Changing a minibinder against the flagellar repressor FlbT

The target was flagellum biosynthesis repressor protein FlbT 1 from Alsobacter metallidurans, possibly a single domain of it. Its site was a largely helical surface, bordered by loops, that mixed hydrophobic and charged side chains.

Target sequence: MRVDAGEVPVSFVLELKHHEVAYVGRAVLRNEGDRARITIDGHVPILREKEFMDPLTAKSPAENLYVAIQEMYLSGSDDAAGDFFSASRKLLSSLPHAQEPVSQLTNLVLTQEMSKALKVARTLIHLEGKSA

Starting binder, 90 residues: MKKEREEIRKEFEEFLREKFEEILKKAKDENEFFMLALDLLEEVSNRVKEAREKGADEEFDPRQEYFEMFKMLFRKFRRKFQKREREKEQ

The two are predicted to dock like this:
Amino acid sequence: MRVDAGEVPVSFVLELKHHEVAYVGRAVLRNEGDRARITIDGHVPILREKEFMDPLTAKSPAENLYVAIQEMYLSGSDDAAGDFFSASRKLLSSLPHAQEPVSQLTNLVLTQEMSKALKVARTLIHLEGKSA
Amino acid sequence: MKKEREEIRKEFEEFLREKFEEILKKAKDENEFFMLALDLLEEVSNRVKEAREKGADEEFDPRQEYFEMFKMLFRKFRRKFQKREREKEQ
């Protein structure tokens, strides 16, 4: 298999239990039957059910940060960039010691490493909860 | 042509340098420096979005060039700010 610079072919095996969902780009896959095993070939954003944060339940700055990144990742659009920056400012106002992880997160978002950015954002949610 | 892209790149670099000089003068501490830099970064993000919407060639993605330039200048001016703050504490 030959890969151009900066690209890696991706083949994901996605296993879904009965009634389990996965988010693939702007689509929601819901398994209506028995356990399913699906291979997805291509470069498409995927979030498993446990990785997805419901935008309606996000309340804290770090959670709003996660949701903004999630939207940019799944949509491939930077329409949520304003929300990302707004949440970043609010997080730093309430948690000034988060400068370094916010800087790391910002770099990842700017370089389009959204999957890694979501992981950093989840650790920020954890840190935010401990600092209360 | 590549010459036109280079001229646009130089203009953007000069814009960023001017803005970071303003931030350097304005910021009272490192947290404020970072907050002001986030404001500038949001402006950069908006400019990149506008450039993409105006139908730039599909081969050219200004996102990587502009954000890498922002990151380079941010690090440079952060070091300048930190050096200035150390000198104030003498």

The binder's helix 2 lay against target F85, R89 and L92, while helix 3 reached target L110 and Q112. Each design changed the current lead, initially this starting binder, and was compared with it. All structures and binding outcomes here were computational estimates, and none was measured.

The first design, L38F/L41N/K71G, greatly underperformed in silico and gave no reliable bound structure. In helix 2, L38 had rested on target F85, S88 and R89, and L41 on target L110; K71 in helix 3 had only grazed the target. Crowding by phenylalanine, loss of a hydrophobic contact and a helix loosened by glycine were all plausible causes.

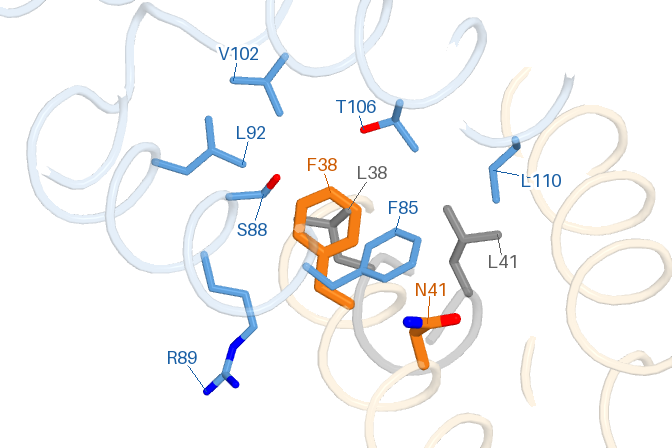
L38F and L41N near target F85, S88, R89 and L110, with old side chains gray, new ones orange and target residues blue. Each close-up shows one of several predicted models, with close polar atoms joined by dashes; some don't hold up in repeat predictions, and the text doesn't count them.

With E42Y/K71T, predicted binding was weaker. E42 in helix 2 had lain against target F85 and formed a salt bridge with target R89, a charge pairing that tyrosine cannot supply. That loss may have mattered, but the complex was too uncertain to read, and K71T could have contributed.

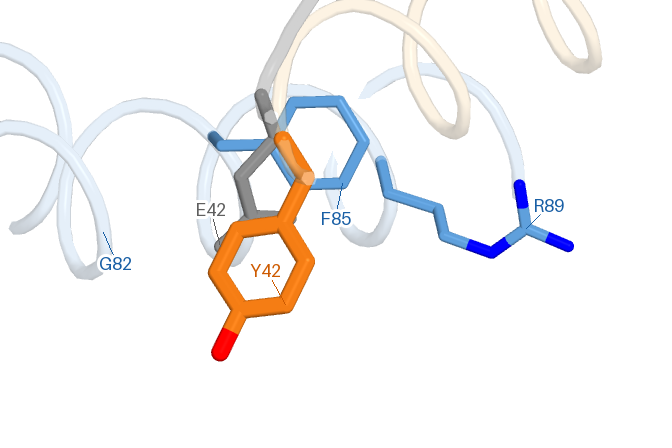
E42Y beside target G82, F85 and R89.

M35L/R63M also ranked lower. M35 in helix 2 had touched target R89 and L92, and R63 in helix 3 had touched target Q112. One change introduced a branched side chain and the other removed a charge, but without a dependable model neither could be blamed.

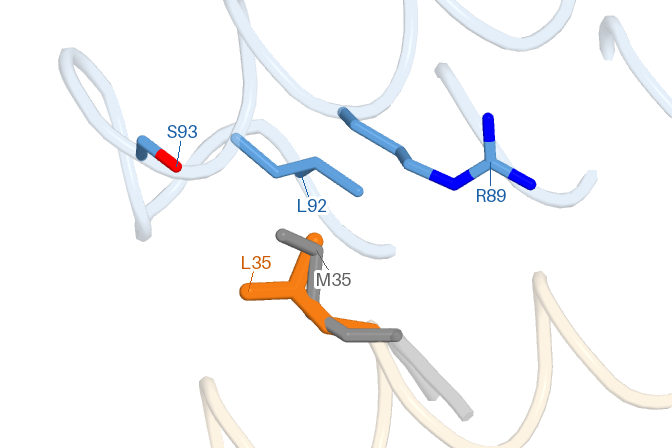
M35L beside target R89, L92 and S93.

M35L/R78E left the modelled interaction about the same. Leucine kept methionine's contacts with target R89 and L92, suggesting that the previous decline involved R63M or the combination. R78 in helix 3 had only brushed target Q99 and E100, so reversing its charge apparently had little to disrupt here.

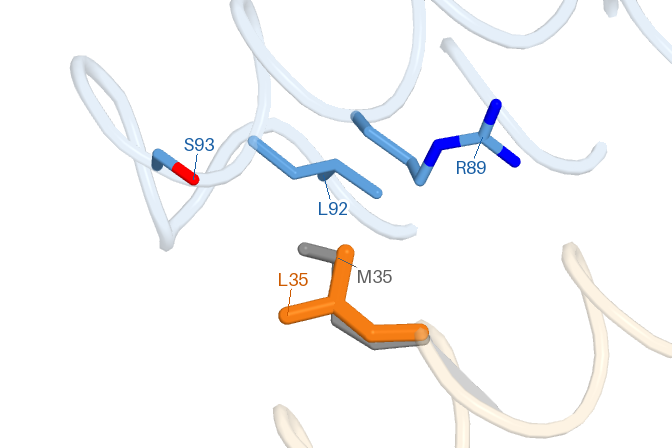
M35L with target R89, L92 and S93 around it.

F34L/P62S outperformed the starting binder in silico and became the current lead. In helix 2, F34 had met target L92 and S103, whereas L34 met target L92 and Q99. Binder N31 gained a hydrogen bond to the target L92 backbone and M35 reached target S93, although R63 lost target Q112. The smaller leucine may have let the helix settle better. Position 62, in a loop, made no lasting contact, but an indirect effect of replacing proline remained possible.

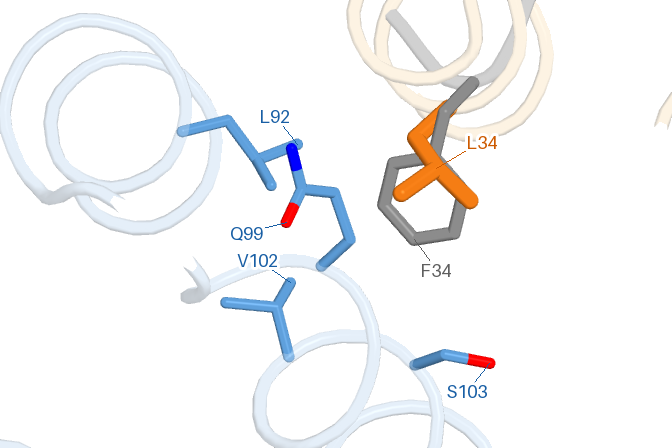
F34L among target L92, Q99, V102 and S103.

D39E/V48H/E68A strengthened the modelled interaction again and was carried forward. In helix 2, D39's salt bridge with target R89 gave way to simple packing by E39, and H48 just reached target D78, where valine had made no regular contact. A68 in helix 3 lost glutamate's faint touch on target T111. Binder E42 and S45 picked up target S86 and A81 respectively, while N31 lost hydrogen bonds. These mixed exchanges did not clearly explain the gain.

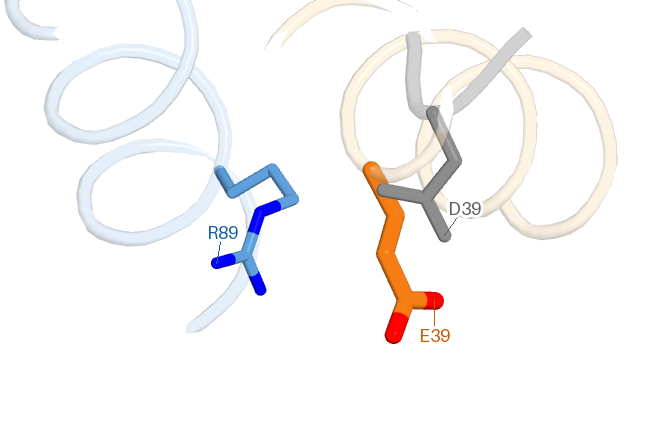
D39E next to target R89.

N31Y/L38Y/F67N was computed to be strongly unfavorable, with no trustworthy complex. N31 in helix 2 had made a backbone hydrogen bond to target Q99, L38 had nestled against target F85, S88 and R89, and F67 in helix 3 had covered target L110. Tyrosine may have been too large at 38, and the small, polar asparagine was probably a poor partner for a leucine.

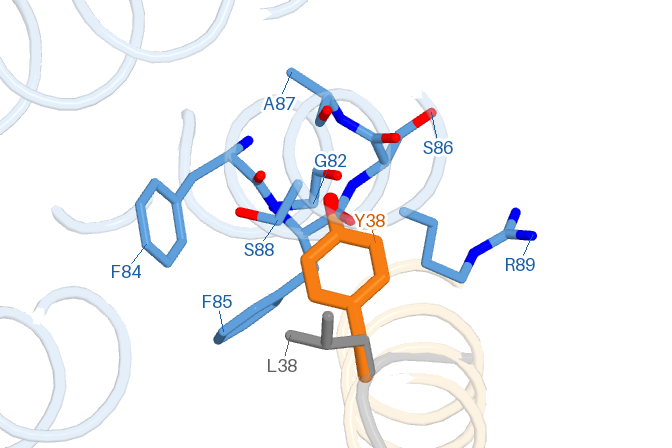
L38Y laid onto the earlier design's pose, near target F85, S88 and R89.

Predicted binding was also much weaker for L38F/E39L/E42S, which could not be placed with confidence. These helix 2 changes removed both acidic side chains facing target R89, including E42's salt bridge, and enlarged L38 beside them. Every design with a ring at 38 had fared badly, though always with other changes present.

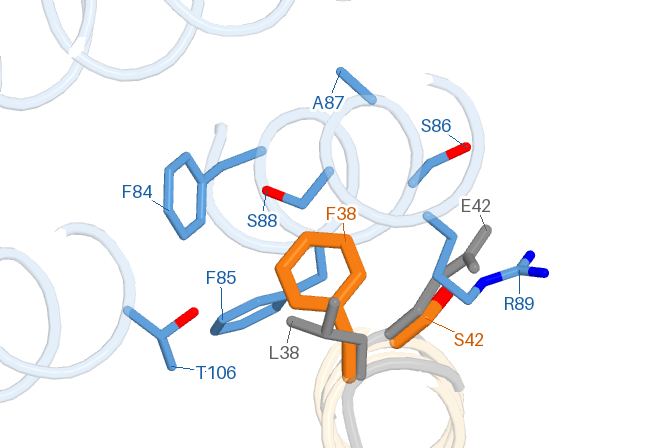
L38F and E42S laid onto the earlier design's pose, near target F85, S86, S88 and R89.

N31Q/M35L/L41M ranked level with the current lead, although the binder shifted. Q31 packed against target Q99 and E100 in place of the backbone hydrogen bond. Position 35 kept target L92 but traded R89 for Q99 and S103, and M41 stayed on target F85, as leucine had in the current lead. The new contacts seemed to offset the lost ones.

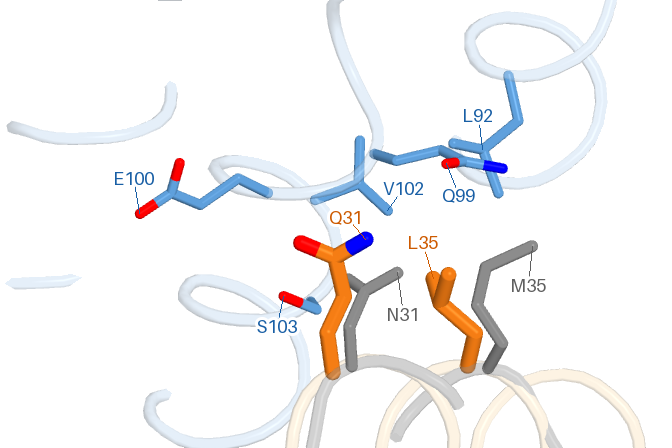
M35L and N31Q near target L92, Q99, E100 and S103, with the old binder laid onto the new pose.

E30H/L41F likewise moved the binder without appreciably changing predicted binding. In helix 2, E30 had leaned on target Q99, whereas H30 merely skimmed target N107. Position 41 left target F85 for A81 and L110, so the ring found nonpolar partners, while binder L34 moved from target L92 and Q99 to N107.

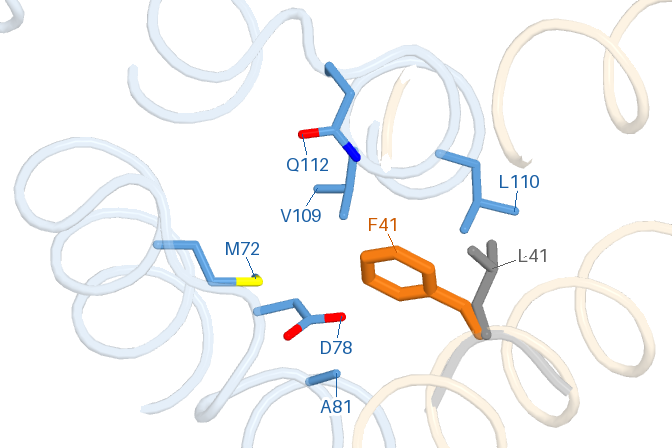
L41F near target M72, A81, V109 and L110, with the old binder laid onto the new pose.

M35L alone made no real difference in silico. Leucine touched target R89 and L92 just as methionine had, suggesting that either hydrophobic side chain could serve there.

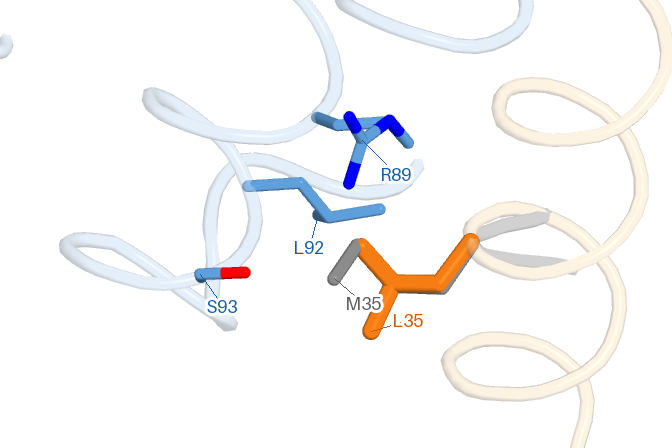
M35L facing target R89, L92 and S93.

R78F ranked far lower. In the current lead, R78 formed a salt bridge with target E100 and a hydrogen bond to target S103. Phenylalanine could make neither and only grazed target N107, and the binder shifted, pulling L34 off target L92 and Q99. Arginine had apparently become important once it engaged those partners, which would explain why R78E had been tolerated earlier.

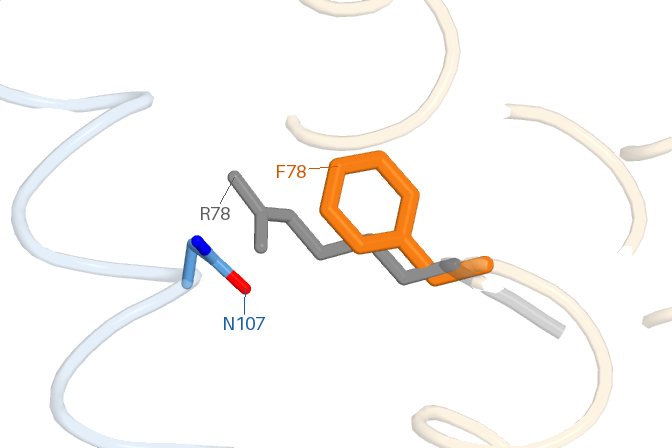
R78F near target N107, with the old binder laid onto the new pose.

Under E39L/R52L/Q64S, the modelled interaction became much weaker. E39 had lain against target R89, and R52, farther along helix 2, had formed a salt bridge with target D79. Neither leucine held a contact, and the binder again slid. Position 64 in helix 3 had no stable contact before or after, so losing the two charged residues was the likelier cause.

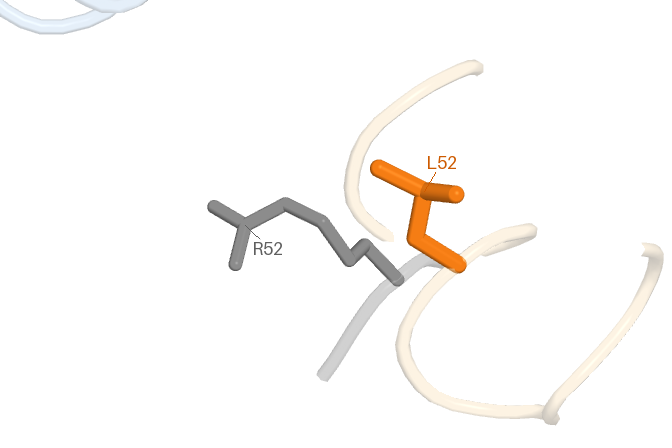
R52L, with the old binder laid onto the new pose and no target residue close enough to be drawn.

R75Q made predicted binding stronger and became the current lead. In helix 3, arginine had barely reached target N107 and T111, whereas glutamine formed a hydrogen bond with N107. Binder Y66 also gained contact with target D78. A shorter, neutral amide, able to donate and accept hydrogen bonds, seemed a better match for the target's asparagine.

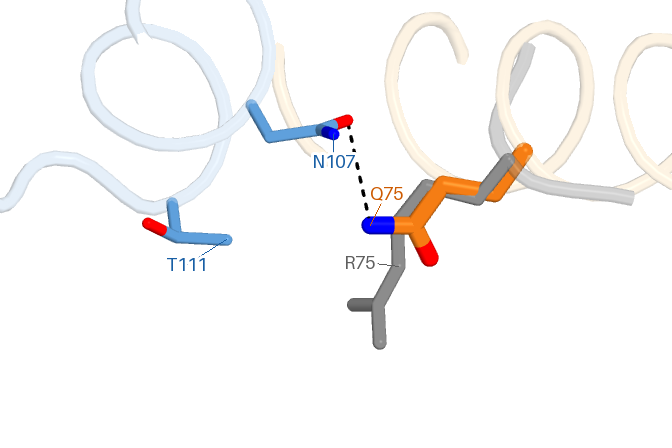
R75Q beside target N107 and T111.

R63N/Q64N/Y66T, all in helix 3, ranked about the same. R63 had made a hydrogen bond to the target M72 backbone and touched target G76 and D78; asparagine kept only D78. T66 lost tyrosine's contact with that aspartate, and position 64 still just brushed target Q112. These loop contacts apparently added little.

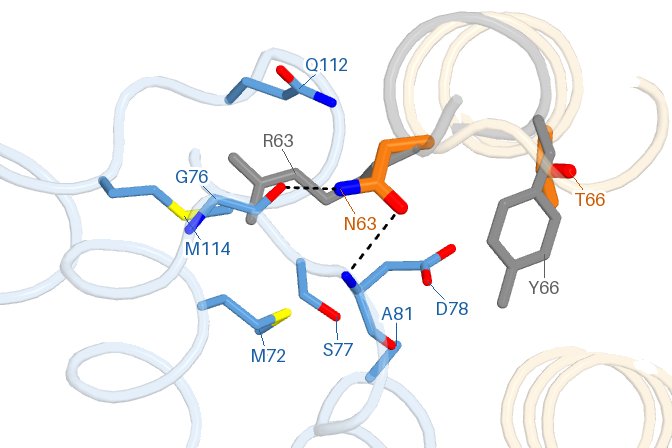
R63N and Y66T near target M72, G76, D78 and Q112.

L41F/K71Y outperformed the current lead in silico and replaced it. F41 stayed on target F85, while Y71 kept lysine's contacts with target L110 and T111 and added N107. Binder M35 gained target S93, although F67 lost target D78 and F74 lost target T106. Broad aromatic rings may have covered this hydrophobic patch better, but neither change was tested alone.

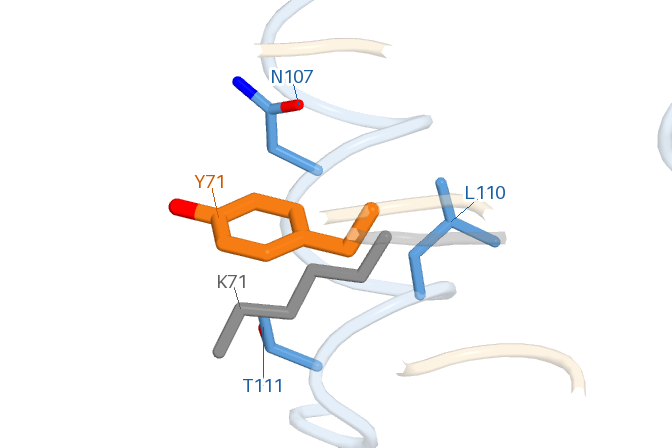
K71Y against target N107, L110 and T111.

N31V left predicted binding essentially unchanged. Asparagine had made a hydrogen bond to the target P96 backbone and touched target Q99; valine packed against target L92 and Q99. Binder E30 gained a hydrogen bond to target Q99 but approached the like-charged target E100, so gains and costs may have cancelled.

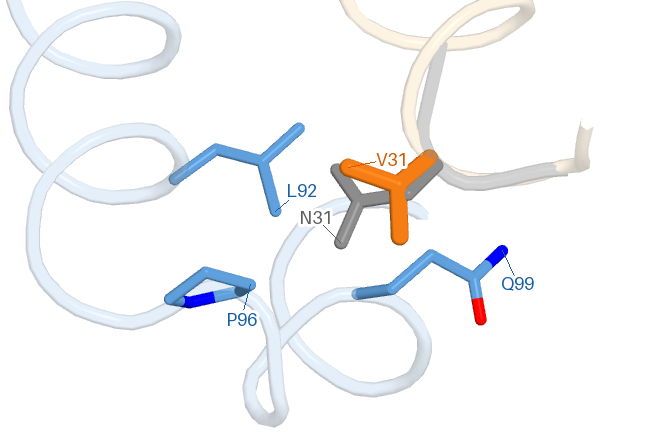
N31V among target L92, P96 and Q99.

R63M ranked neither higher nor lower. Methionine preserved packing on target G76, S77 and D78 but lost arginine's hydrogen bonds to target Q112 and the M72 backbone. Binder F41 gained target L110 and F67 gained target F85, perhaps compensating. Since M35L and R63M were each tolerated alone on later leads, their joint decline may have depended on the pairing or on the starting binder.

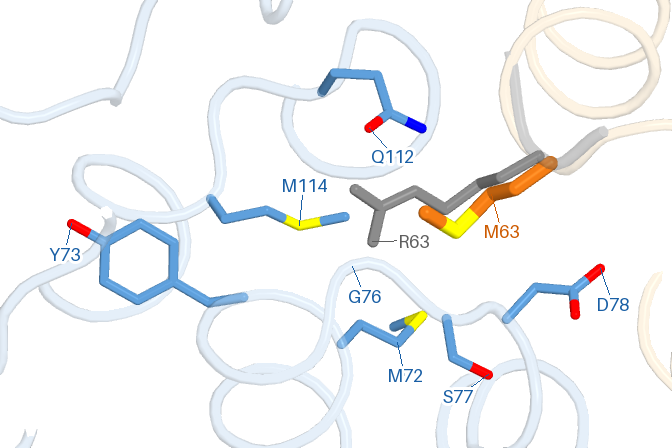
R63M near target M72, G76, S77, D78 and Q112.

The best design overall was therefore the one that added L41F/K71Y to F34L/P62S, D39E/V48H/E68A and R75Q. Its predicted binding was far stronger than the starting binder's, and its interface was modelled with confidence.

Final binder: MKKEREEIRKEFEEFLREKFEEILKKAKDENEFLMLALELFEEVSNRHKEAREKGADEEFDSRQEYFAMFYMLFQKFRRKFQKREREKEQ

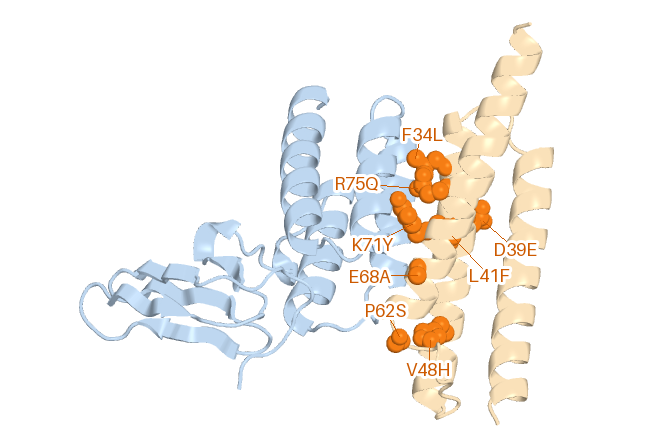
The final complex, with the target pale blue, the binder pale orange and side chains that differ from the start shown as orange spheres.

For this target, the predictions favored a hydrophobic center spread over two binder helices. On helix 2, L34 and either methionine or leucine at 35 covered target L92, while L38 and F41 met target F85. On helix 3, F67, F70 and Y71 gathered around target L110. Around that center, the preferred designs carried matched polar partners: E42 for target R89, R52 for target D78 and D79, Q75 for target N107, and R78 for target E100 and S103. Binder positions 31 and 63 tolerated both polar and nonpolar side chains in the later leads.

The predictions argued against rings at 38, small polar residues at 41 or 67, and removing the charged residues at 39, 42, 52 or an engaged 78. Among these, only the effects at 75 and 78 were isolated by single changes; the other preferences rested on combined changes and modelled contacts.